Mutating a minibinder against a Leptospira interrogans M48 domain peptidase

The target is an M48 domain peptidase from Leptospira interrogans, possibly one domain of the full protein: MQRFFKFILFAGTLSIYFPINAQKNNTIDFDAELYAQIVRQSAYQYGTILKSRKVLKDHNHWKKPIDSAFRKLADSSGNPTFPIVYNLIQDNSFNAFAMAGGQFCINSGTLDILDQVIANSEPDVKDKLNFYRERYIAGVLSHELSHYYNKHTFNSVKKFYQLKGNPTGEVILENIKFSQDQEVDADQTGFQLLNKAGYGGEYMIRTLELMSDIDNQYKEYIAKKN

The starting design is a minibinder of 79 residues: MLEDFNIVWNKKSTIKIIKILIEEIKKGATERELYIAIYRNGEIGDEGVFTIALAAKDESEDPEELIEILEEIIEELEE

Here is the predicted structure of the unmutated complex.
């Protein structure tokens, strides 16, 4: 199964290092220290994006349905989880991603492609554009929110250190993948979030299937152009 | 600044953790210690407010600027 969220993990290299002496002492709350390092690196990567990319305040009036989707999904999570921080990035590629610290980026190309899908697939678009926009973006966001809420990055990095037996080594985020069980968990949690928020889980299925098809078509286009 | 971000807020939880962060900053807490304070005293998602404040801060390391940004966030939430 291809998931566009896996292709969009922007983090680059995440370097987590614990001094050997701290590990030997067992006096450090390992989970608190690991959390602090992961979230700090996430904040650094987020700041790099903000400095290096074109950030949009709004894109074709998408702000309202995106705000509504984040609000309803977060309210339905059972977590009192705010703030949700997101940025619209001027980029034509189909991409949206969450960072370990709860920061989200959504490419303008994602929004443009969702508009094309809505126009080609849904009835009464003139009267229901924001209704469809909210539901389609909610499908995109629910999977990423689920990875964030379920601490999948934190747990994967922690497991990596546990398997090494000596967590003084550098962790490279690109070498840390979500397990099959974590992807199933994110799908199940995302489906529940969508239903609790009142969107119906079929929009997650539709958006994941369409994004896989769109990603394959984009890869074919880029391959032919090169 | 804050107006350059798209933010969805929960007033109760966010104000509580911001006040804790301000007090820790006044005590000279490092950035690492502030994230640990969020882990121990906050709920999942509370780290986002600190990330916004850091992203909105100028390149200065002045702790008073960070406090001012955090206080501005409280003011927006209390409106």
């Amino acid at each position: 199964m291809q998931r566009f969220f896996k292709f969009i993990l922007f983090a680059g290299t995440l370097s987590i290092y614990f001094p050997i002496n701290a590990q030997k002492n067992n006096t450090i709350d390992f989970d608190a220290e690991l959390y602090a390092q992961i979230v700090r690196q996430s904040a650094y990567q987020y700041g790099t994006i903000l400095k290096s990319r074109k950030v949009l305040k709004d894109h074709n009036h998408w702000k309202k349905p995106i705000d509504s989707a984040f609000r309803k999904l977060a309210d339905s999570s059972g977590n009192p989880t705010f703030p949700i921080v997101y940025n619209l990035i001027q980029d034509n590629s189909f991409n949206a991603f969450a960072m370990a610290g709860g920061q989200f980026c959504i490419n303008s190309g994602t929004l443009d492609i969702l508009d094309q899908v809505i126009a080609n697939s849904e009835p009464d678009v003139k009267d229901k554009l924001n209704f469809y926009r909210e539901r389609y973006i909610a499908g995109v966001l629910s999977h990423e929110l689920s990875h964030y809420y379920n601490k999948h990055t934190f747990n994967s990095v922690k497991k990596f250190y546990q398997l090494k037996g000596n967590p003084t080594g550098e962790v490279i985020l690109e070498n840390i993948k979500f397990s099959q069980d974590q992807e199933v968990d994110a799908d199940q949690t995302g489906f529940q979030l969508l239903n609790k928020a009142g969107y119906g889980g079929e929009y997650m299925i539709r958006t994941l299937e369409l994004m896989s098809d769109i990603d394959n078509q984009y890869k074919e286009y880029i391959a032919k152009k090169n | 600044m804050l107006e350059d971000f798209n933010i969805v807020w929960n007033k109760k939880s966010t104000i509580k953790i911001i006040k804790i962060l301000i007090e820790e900053i006044k005590k000279g807490a490092t950035e690492r210690e502030l994230y640990i304070a969020i882990y121990r005293n906050g709920e999942i998602g509370d780290e986002g407010v600190f990330t916004i404040a850091l992203a909105a801060k100028d390149e200065s390391e002045d702790p008073e600027e960070l406090i001012e940004i955090l206080e501005e966030i409280i003011e927006e939430l209390e409106e």

The site includes a target helix carrying Ala32, Tyr35, Val39 and Arg40, which faces the binder's second helix. Nearby, the target's Phe82 to Tyr86 run from a loop into a strand and pair with the binder's N-terminal loop. The binder's third helix begins beside the target's Gly101 and Tyr148.

Nothing here is measured in a laboratory: the structures and the effects of mutations are all computed predictions. Each mutant is made from, and compared with, the best design so far, called the incumbent. Mutations always refer to binder residues.

1. Ile7→Leu, Glu43→Ala and Glu47→Gln together give a predicted loss. In the starting design, Ile7 grazes the target's Pro83 and Ile84, Glu43 rests on its Pro80, and Glu47 hydrogen bonds to its Tyr35 and Tyr148. An amide accepts hydrogen bonds less strongly than a carboxylate, which may matter, but the mutant cannot be placed reliably on the target and the cause stays open.

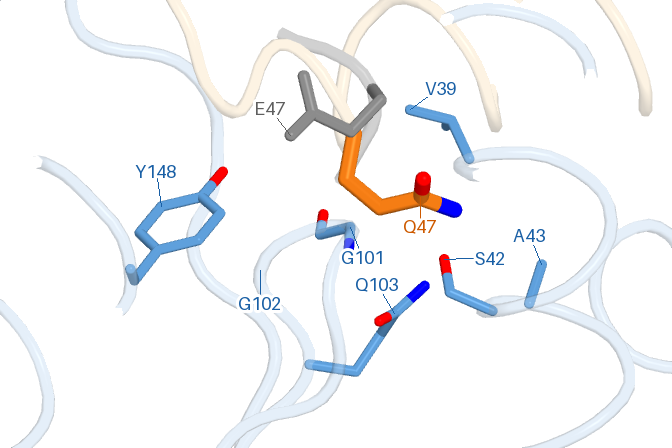
Glu47→Gln near the target's Val39, Gly101 and Tyr148, with the old side chain in gray, the new one in orange and target residues in blue. Throughout, dashed lines are the polar contacts of just the one model drawn; the description keeps to bonds found in a majority of the models.

2. Asn6→Gly with Trp9→Met is computed to be unfavorable. Asn6 hydrogen bonds to the target's Lys63 and pairs backbones with its Tyr86, while Trp9 lies on its Pro83 and reaches its Arg71 through the backbone. Glycine could loosen this loop, though no dependable model of the complex emerges to show it.

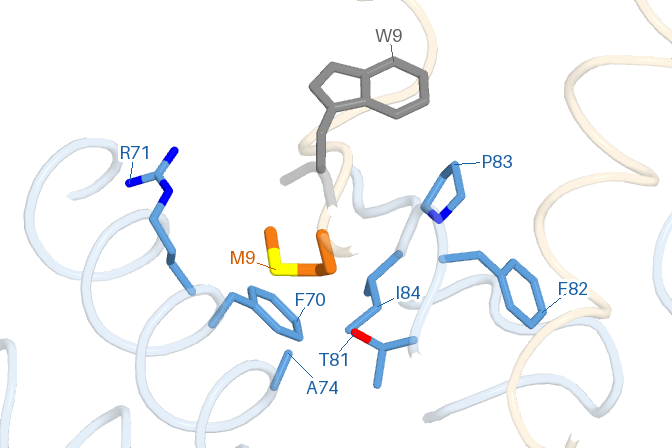
Trp9→Met beside the target's Arg71, Phe82 and Pro83.

3. With Trp9→Met alone, predicted affinity decreases. The binding geometry is again uncertain, so this mutation suffices to unsettle the starting design. Perhaps this version of the loop depends on the broad indole ring lying against the target's Pro83.

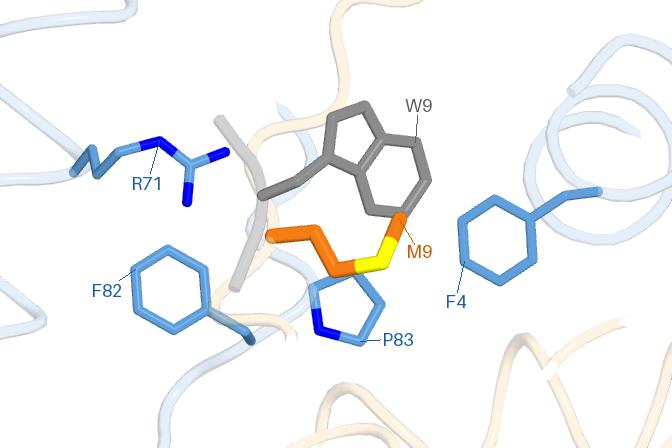
Trp9→Met with the target's Phe4, Arg71 and Pro83.

4. Val8→Tyr, Trp9→Ser and Glu47→Trp are predicted to destabilize the complex. In the incumbent, Val8 sits among the target's Phe70, Arg71 and Phe82 and pairs backbones with its Ile84. Large rings may crowd positions 8 and 47, and serine offers little surface at position 9, but there is no trustworthy arrangement to inspect.

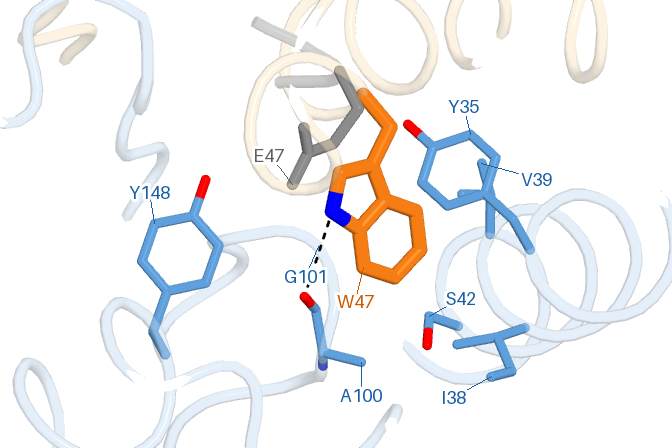
Glu47→Trp among the target's Tyr35, Val39 and Tyr148.

5. Asn10→Asp, Asp46→Ala and Ala53→Leu bring a large predicted gain. Position 10 stays against the target's Phe82, position 46 trades a glancing contact with that ring for one with the target's Tyr148, and position 53 remains off the interface. The binder's Thr51 now meets the target's Val85, although Asn6 loses its bond to the target's Lys63. Removing a charge near aromatic rings may help, as may the helix-friendly alanine, but the contacts do not explain so large an effect. This mutant becomes the incumbent, with all three mutations carried forward.

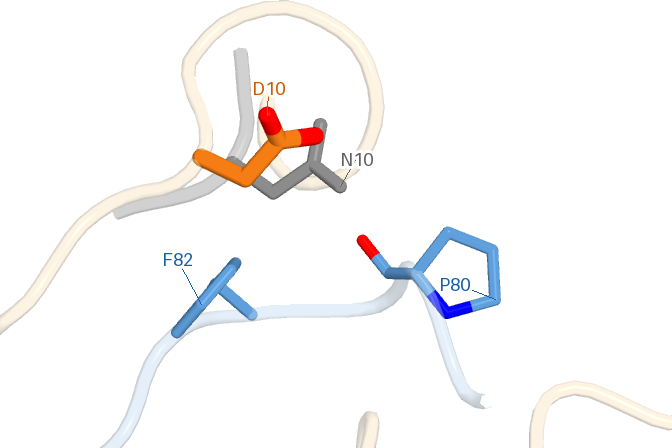
Asn10→Asp next to the target's Pro80 and Phe82.

6. Tyr39→Leu with Gly48→Thr gives a large predicted loss. The Tyr39 ring covers the target's Asp31, Ala32 and Tyr35, whereas leucine holds no lasting contact. Gly48 pairs backbones with the target's Gly101; threonine instead hydrogen bonds to the backbone of the target's Pro83, and the binder shifts position. The close backbone approach probably leaves little room for a side chain.

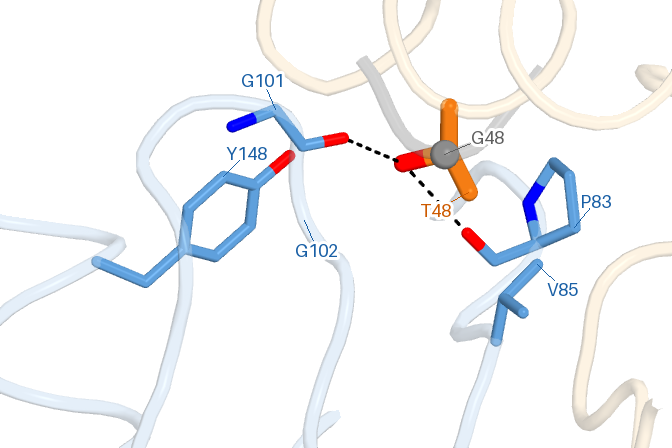
Gly48→Thr among the target's Pro83, Gly101 and Gly102.

7. Predicted affinity decreases with Asp10→Asn and Ile36→Tyr. The restored asparagine touches the target's Thr81 as well as its Phe82. Ile36 sits against the target's Ala32, but tyrosine only skims that patch, and the binder's Tyr39 leaves the target's Asp31. The larger ring may fit poorly between the helices, though the lost charge at position 10 could also contribute.

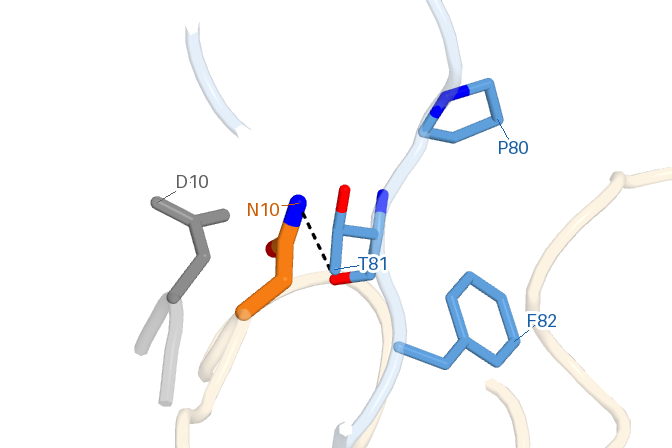
Asp10→Asn near the target's Pro80, Thr81 and Phe82.

8. The combination of Phe5→Tyr, Val8→Leu and Glu47→Leu is computed to be unfavorable. Position 5 loses the target's Tyr46, and position 8 loses its Arg71. Leu47 keeps glutamate's packing against the target's Tyr35, Val39, Gly101 and Tyr148, but the hydrogen bonds to the tyrosines disappear. Filling this pocket without satisfying its hydroxyls is a plausible cost.

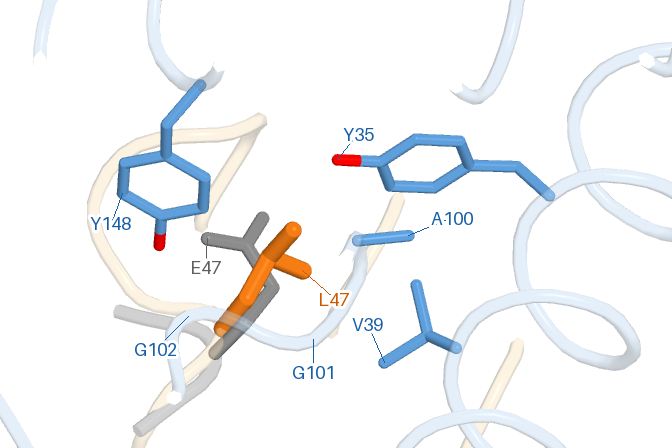
Glu47→Leu among the target's Tyr35, Val39, Gly101 and Tyr148.

9. Glu3→Leu, Phe5→Leu and Asp10→Pro are predicted to destabilize the complex greatly. Position 3 gives up its backbone hydrogen bond to the target's Lys57. Phe5 spans the target's Tyr46, Leu50 and Val85, while leucine reaches only Val85. Pro10 still touches the target's Phe82, but removes a backbone NH and restricts the loop. Lost hydrophobic cover and altered loop shape could both be responsible.

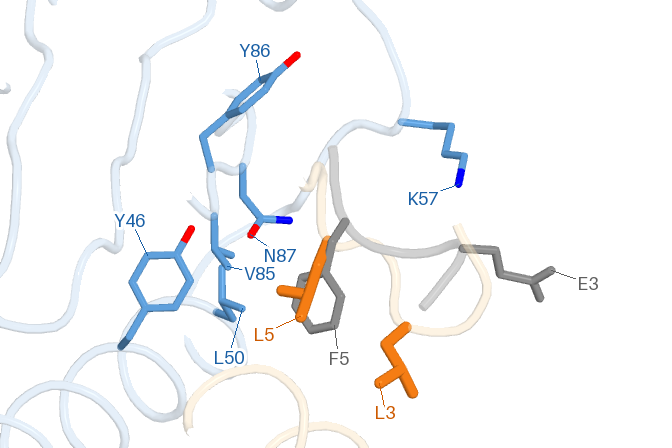
Phe5→Leu and Glu3→Leu near the target's Tyr46, Leu50, Lys57 and Val85.

10. Tyr35→Ala yields a predicted gain. Alanine keeps contact with the target's Ala36 and Arg40 and gives up its Val39. Meanwhile the binder's Glu31 comes against the target's Arg40, Ile38 against its Tyr35, and Asn6 against its Lys63. Since this is the only mutation, a reasonable inference is that the bulky ring was keeping the helices from settling together. The Ala35 mutant is the new incumbent.

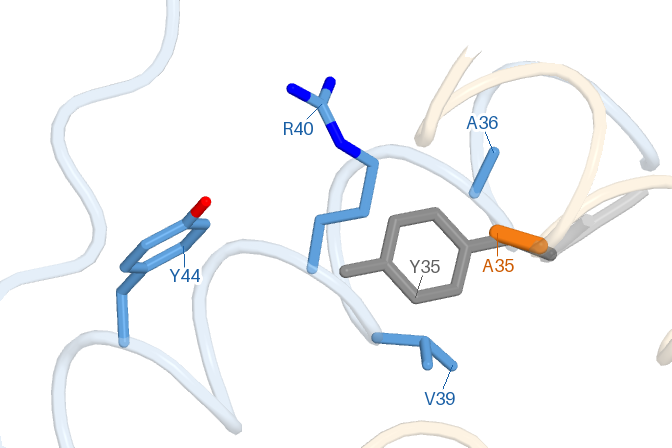
Tyr35→Ala facing the target's Ala36, Val39 and Arg40.

11. Glu3→Gln leaves predicted affinity essentially unchanged. Glutamate only brushes the target's Lys57, and glutamine hydrogen bonds to it through the backbone. The binder's Ile7 gains the target's Pro83 while Asn6 loses its Lys63. The charge at this peripheral position seems dispensable, and the incumbent stays.

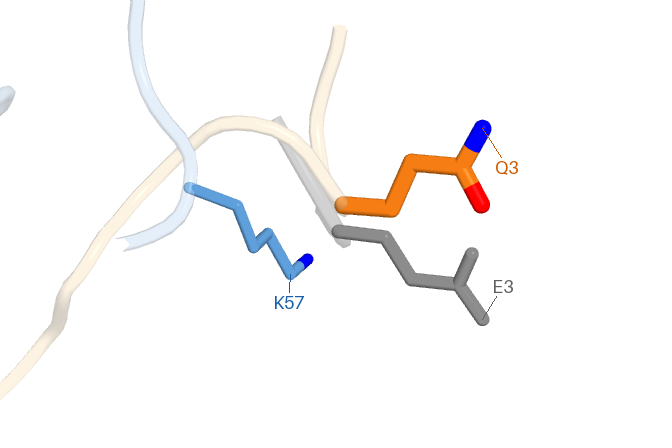
Glu3→Gln beside the target's Lys57.

12. Asp4→Gly, Ile36→Tyr and Glu47→Lys produce a predicted loss. Position 4 retains its backbone bond to the target's Asn87, and position 36 still meets its Ala32. Lys47 occupies the same pocket as glutamate and bonds to the backbone of the target's Ala100, but forfeits the hydrogen bond to its Tyr148 and the salt bridge with its Lys151. A positive charge near that lysine is a likely liability, although Tyr36 also appeared in an earlier loss.

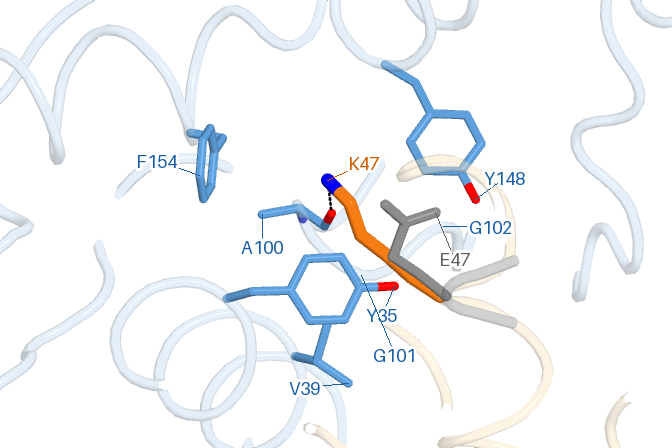
Glu47→Lys among the target's Tyr35, Ala100 and Tyr148.

13. Val8→Pro with Glu47→Asp is computed to be unfavorable. Proline has no backbone NH to donate, and the pairing with the target's Ile84 disappears as the loop rearranges. Asp47 hydrogen bonds to the target's Tyr35 and Tyr148 but loses the salt bridge with its Lys151. Either the disturbed pairing or the shorter acid could account for the result.

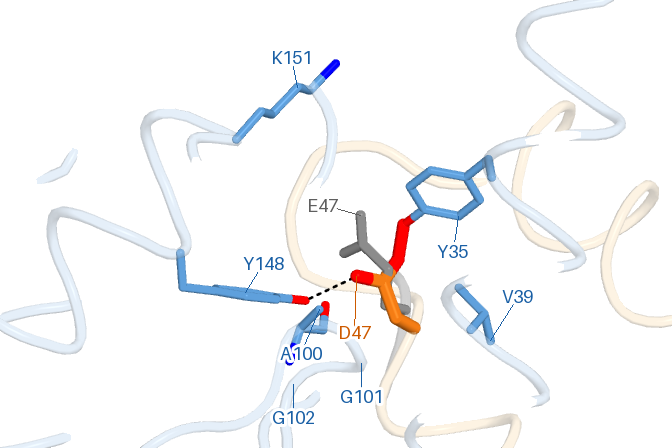
Glu47→Asp near the target's Tyr35, Tyr148 and Lys151.

14. For Glu3→Gln, Tyr39→Leu and Glu47→Asp, predicted affinity decreases sharply. Gln3, neutral on its own, again bonds to the target's Lys57. Asp47 keeps the salt bridge with the target's Lys151 this time, but no longer packs against its Tyr148. Leu39 touches the target's Ala32 and Tyr35 and misses its Asp31. Both Leu39 mutants show large predicted losses, which suggests that the ring matters without isolating its contribution.

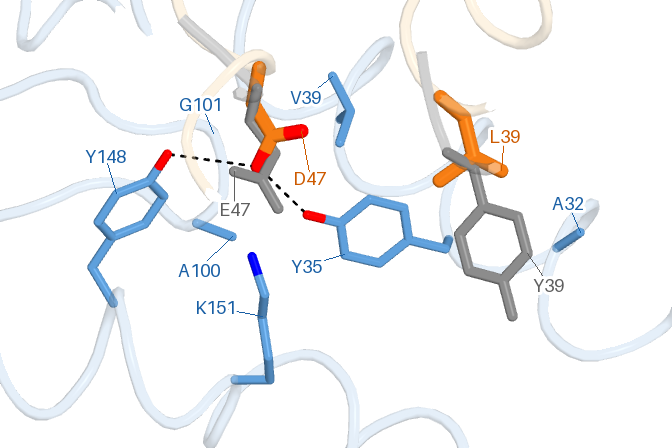
Glu47→Asp and Tyr39→Leu with the target's Ala32, Tyr35, Tyr148 and Lys151.

15. Glu31→Gln with Gly48→His is predicted to destabilize the complex severely. Glu31 forms a salt bridge with the target's Arg40 and a hydrogen bond with its Tyr44; glutamine merely grazes Arg40. His48 bonds to the target backbone at Pro83, Val85 and Gly102, but the pairing with Gly101 is gone, as is the salt bridge from the binder's Glu47 to the target's Lys151. As with threonine, the added contacts may reflect a side chain wedged into a tight space.

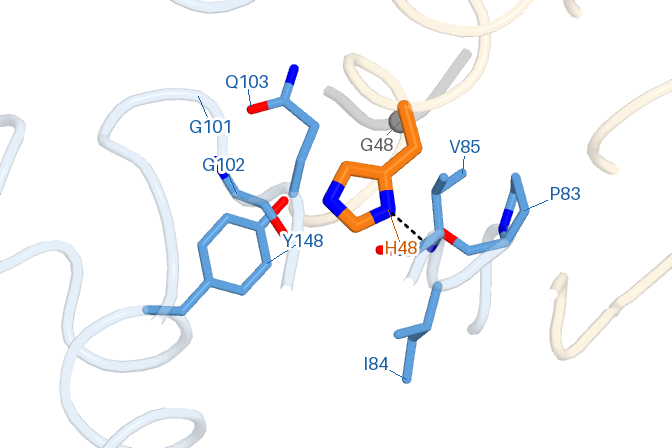
Gly48→His among the target's Pro83, Val85, Gly101 and Gly102.

16. Asn6→Trp is computed to be about neutral. Position 6 leaves the target's Lys63 and Tyr86 for its Pro83 and Ile84. The binder's Val8 loses its backbone pairing with Ile84, while Asp10 gains one with the target's Thr81. The loop appears to have another, comparable way of lying on the target. The incumbent is retained.

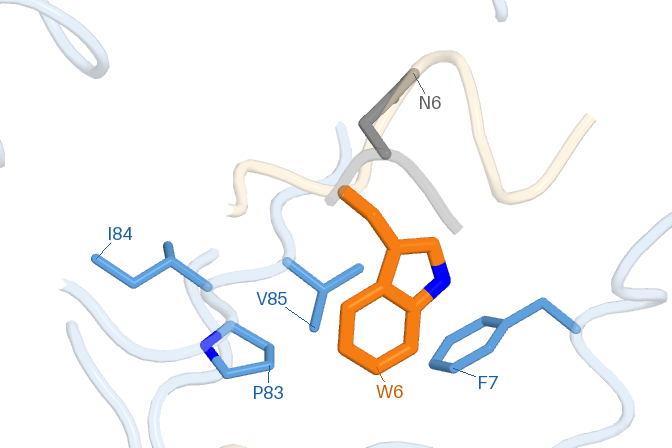
Asn6→Trp near the target's Phe7, Pro83 and Ile84, with the old binder laid onto the new pose.

17. Trp9→Met with Ile67→Val is predicted to stabilize the complex. Methionine stays on the target's Pro83 but drops the backbone bond to its Arg71, and position 67 has no persistent target contact before or after. The binder's Phe5 moves from the target's Leu50 and Val85 to the target's own Phe5, and the binder's Met1 meets the target's Gln2. Met9 was unfavorable in the starting design, so the intervening mutations or Val67 evidently change the balance, perhaps by letting the loop repack. Both mutations pass into the new incumbent.

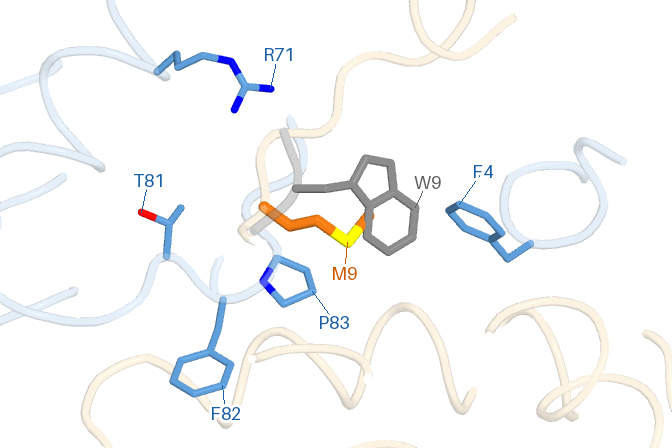
Trp9→Met near the target's Phe4, Thr81, Phe82 and Pro83.

18. Ile7→Asp with Ala46→Asn causes a large predicted loss. Ile7 rests on the target's Pro83 and Ala46 on its Phe82; aspartate makes no sustained contact, and asparagine only brushes the target's Thr81 and Tyr148. The binder moves, and its Asn6 loses backbone pairing with the target's Tyr86. Polar side chains probably suit this nonpolar patch poorly.

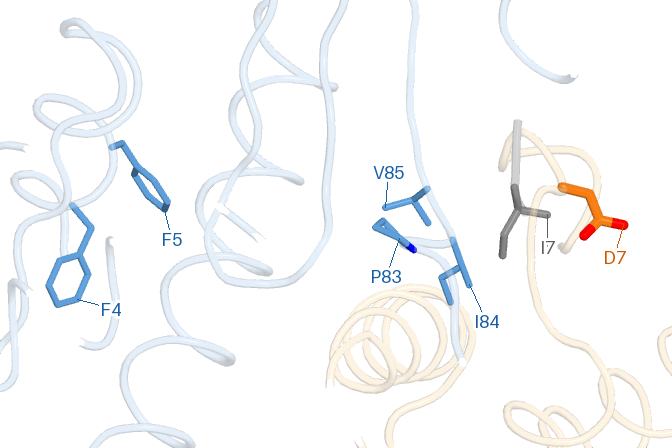
Ile7→Asp beside the target's Phe4, Phe5 and Pro83.

The best design overall is mutant 17, which carries Trp9→Met, Asn10→Asp, Tyr35→Ala, Asp46→Ala, Ala53→Leu and Ile67→Val. It shows a large predicted gain over the start, and its interface is modelled with confidence.

Its sequence is: MLEDFNIVMDKKSTIKIIKILIEEIKKGATERELAIAIYRNGEIGAEGVFTILLAAKDESEDPEELVEILEEIIEELEE

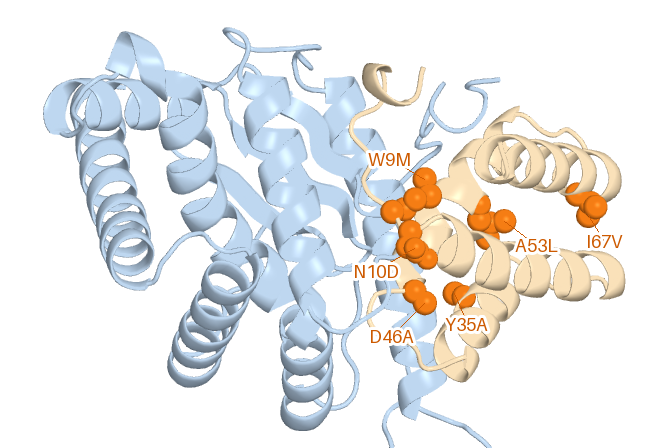
The final complex, with the target in pale blue, the binder in pale orange and side chains that differ from the start as orange spheres.

What does this target want from a binder? Along its helix, the predictions favor a small residue at binder position 35, the only gain traced to a single mutation. The other preferences rest mostly on combined mutations and are less certain. They include isoleucine over tyrosine at 36, an aromatic ring at 39, and an acid at 31 to meet the target's Arg40 and Tyr44.

At the start of the binder's third helix, the predictions favor Glu47, which combines packing with polar bonds among the target's Tyr35, Tyr148 and Lys151, and Gly48, which leaves room for a close approach. Against the target's Phe82 and Pro83, they favor nonpolar side chains, small at binder position 46 and larger at 7 and 9, with the choice at 9 depending on the rest of the design. The favored loop keeps Val8 paired with the target's Ile84, while positions 3 and 6 tolerate some change. The features to avoid, by these predictions, are bulk at 35 or 48, replacement of Tyr39 or Glu47, proline at 8 or 10, and polar groups at 7 and 46.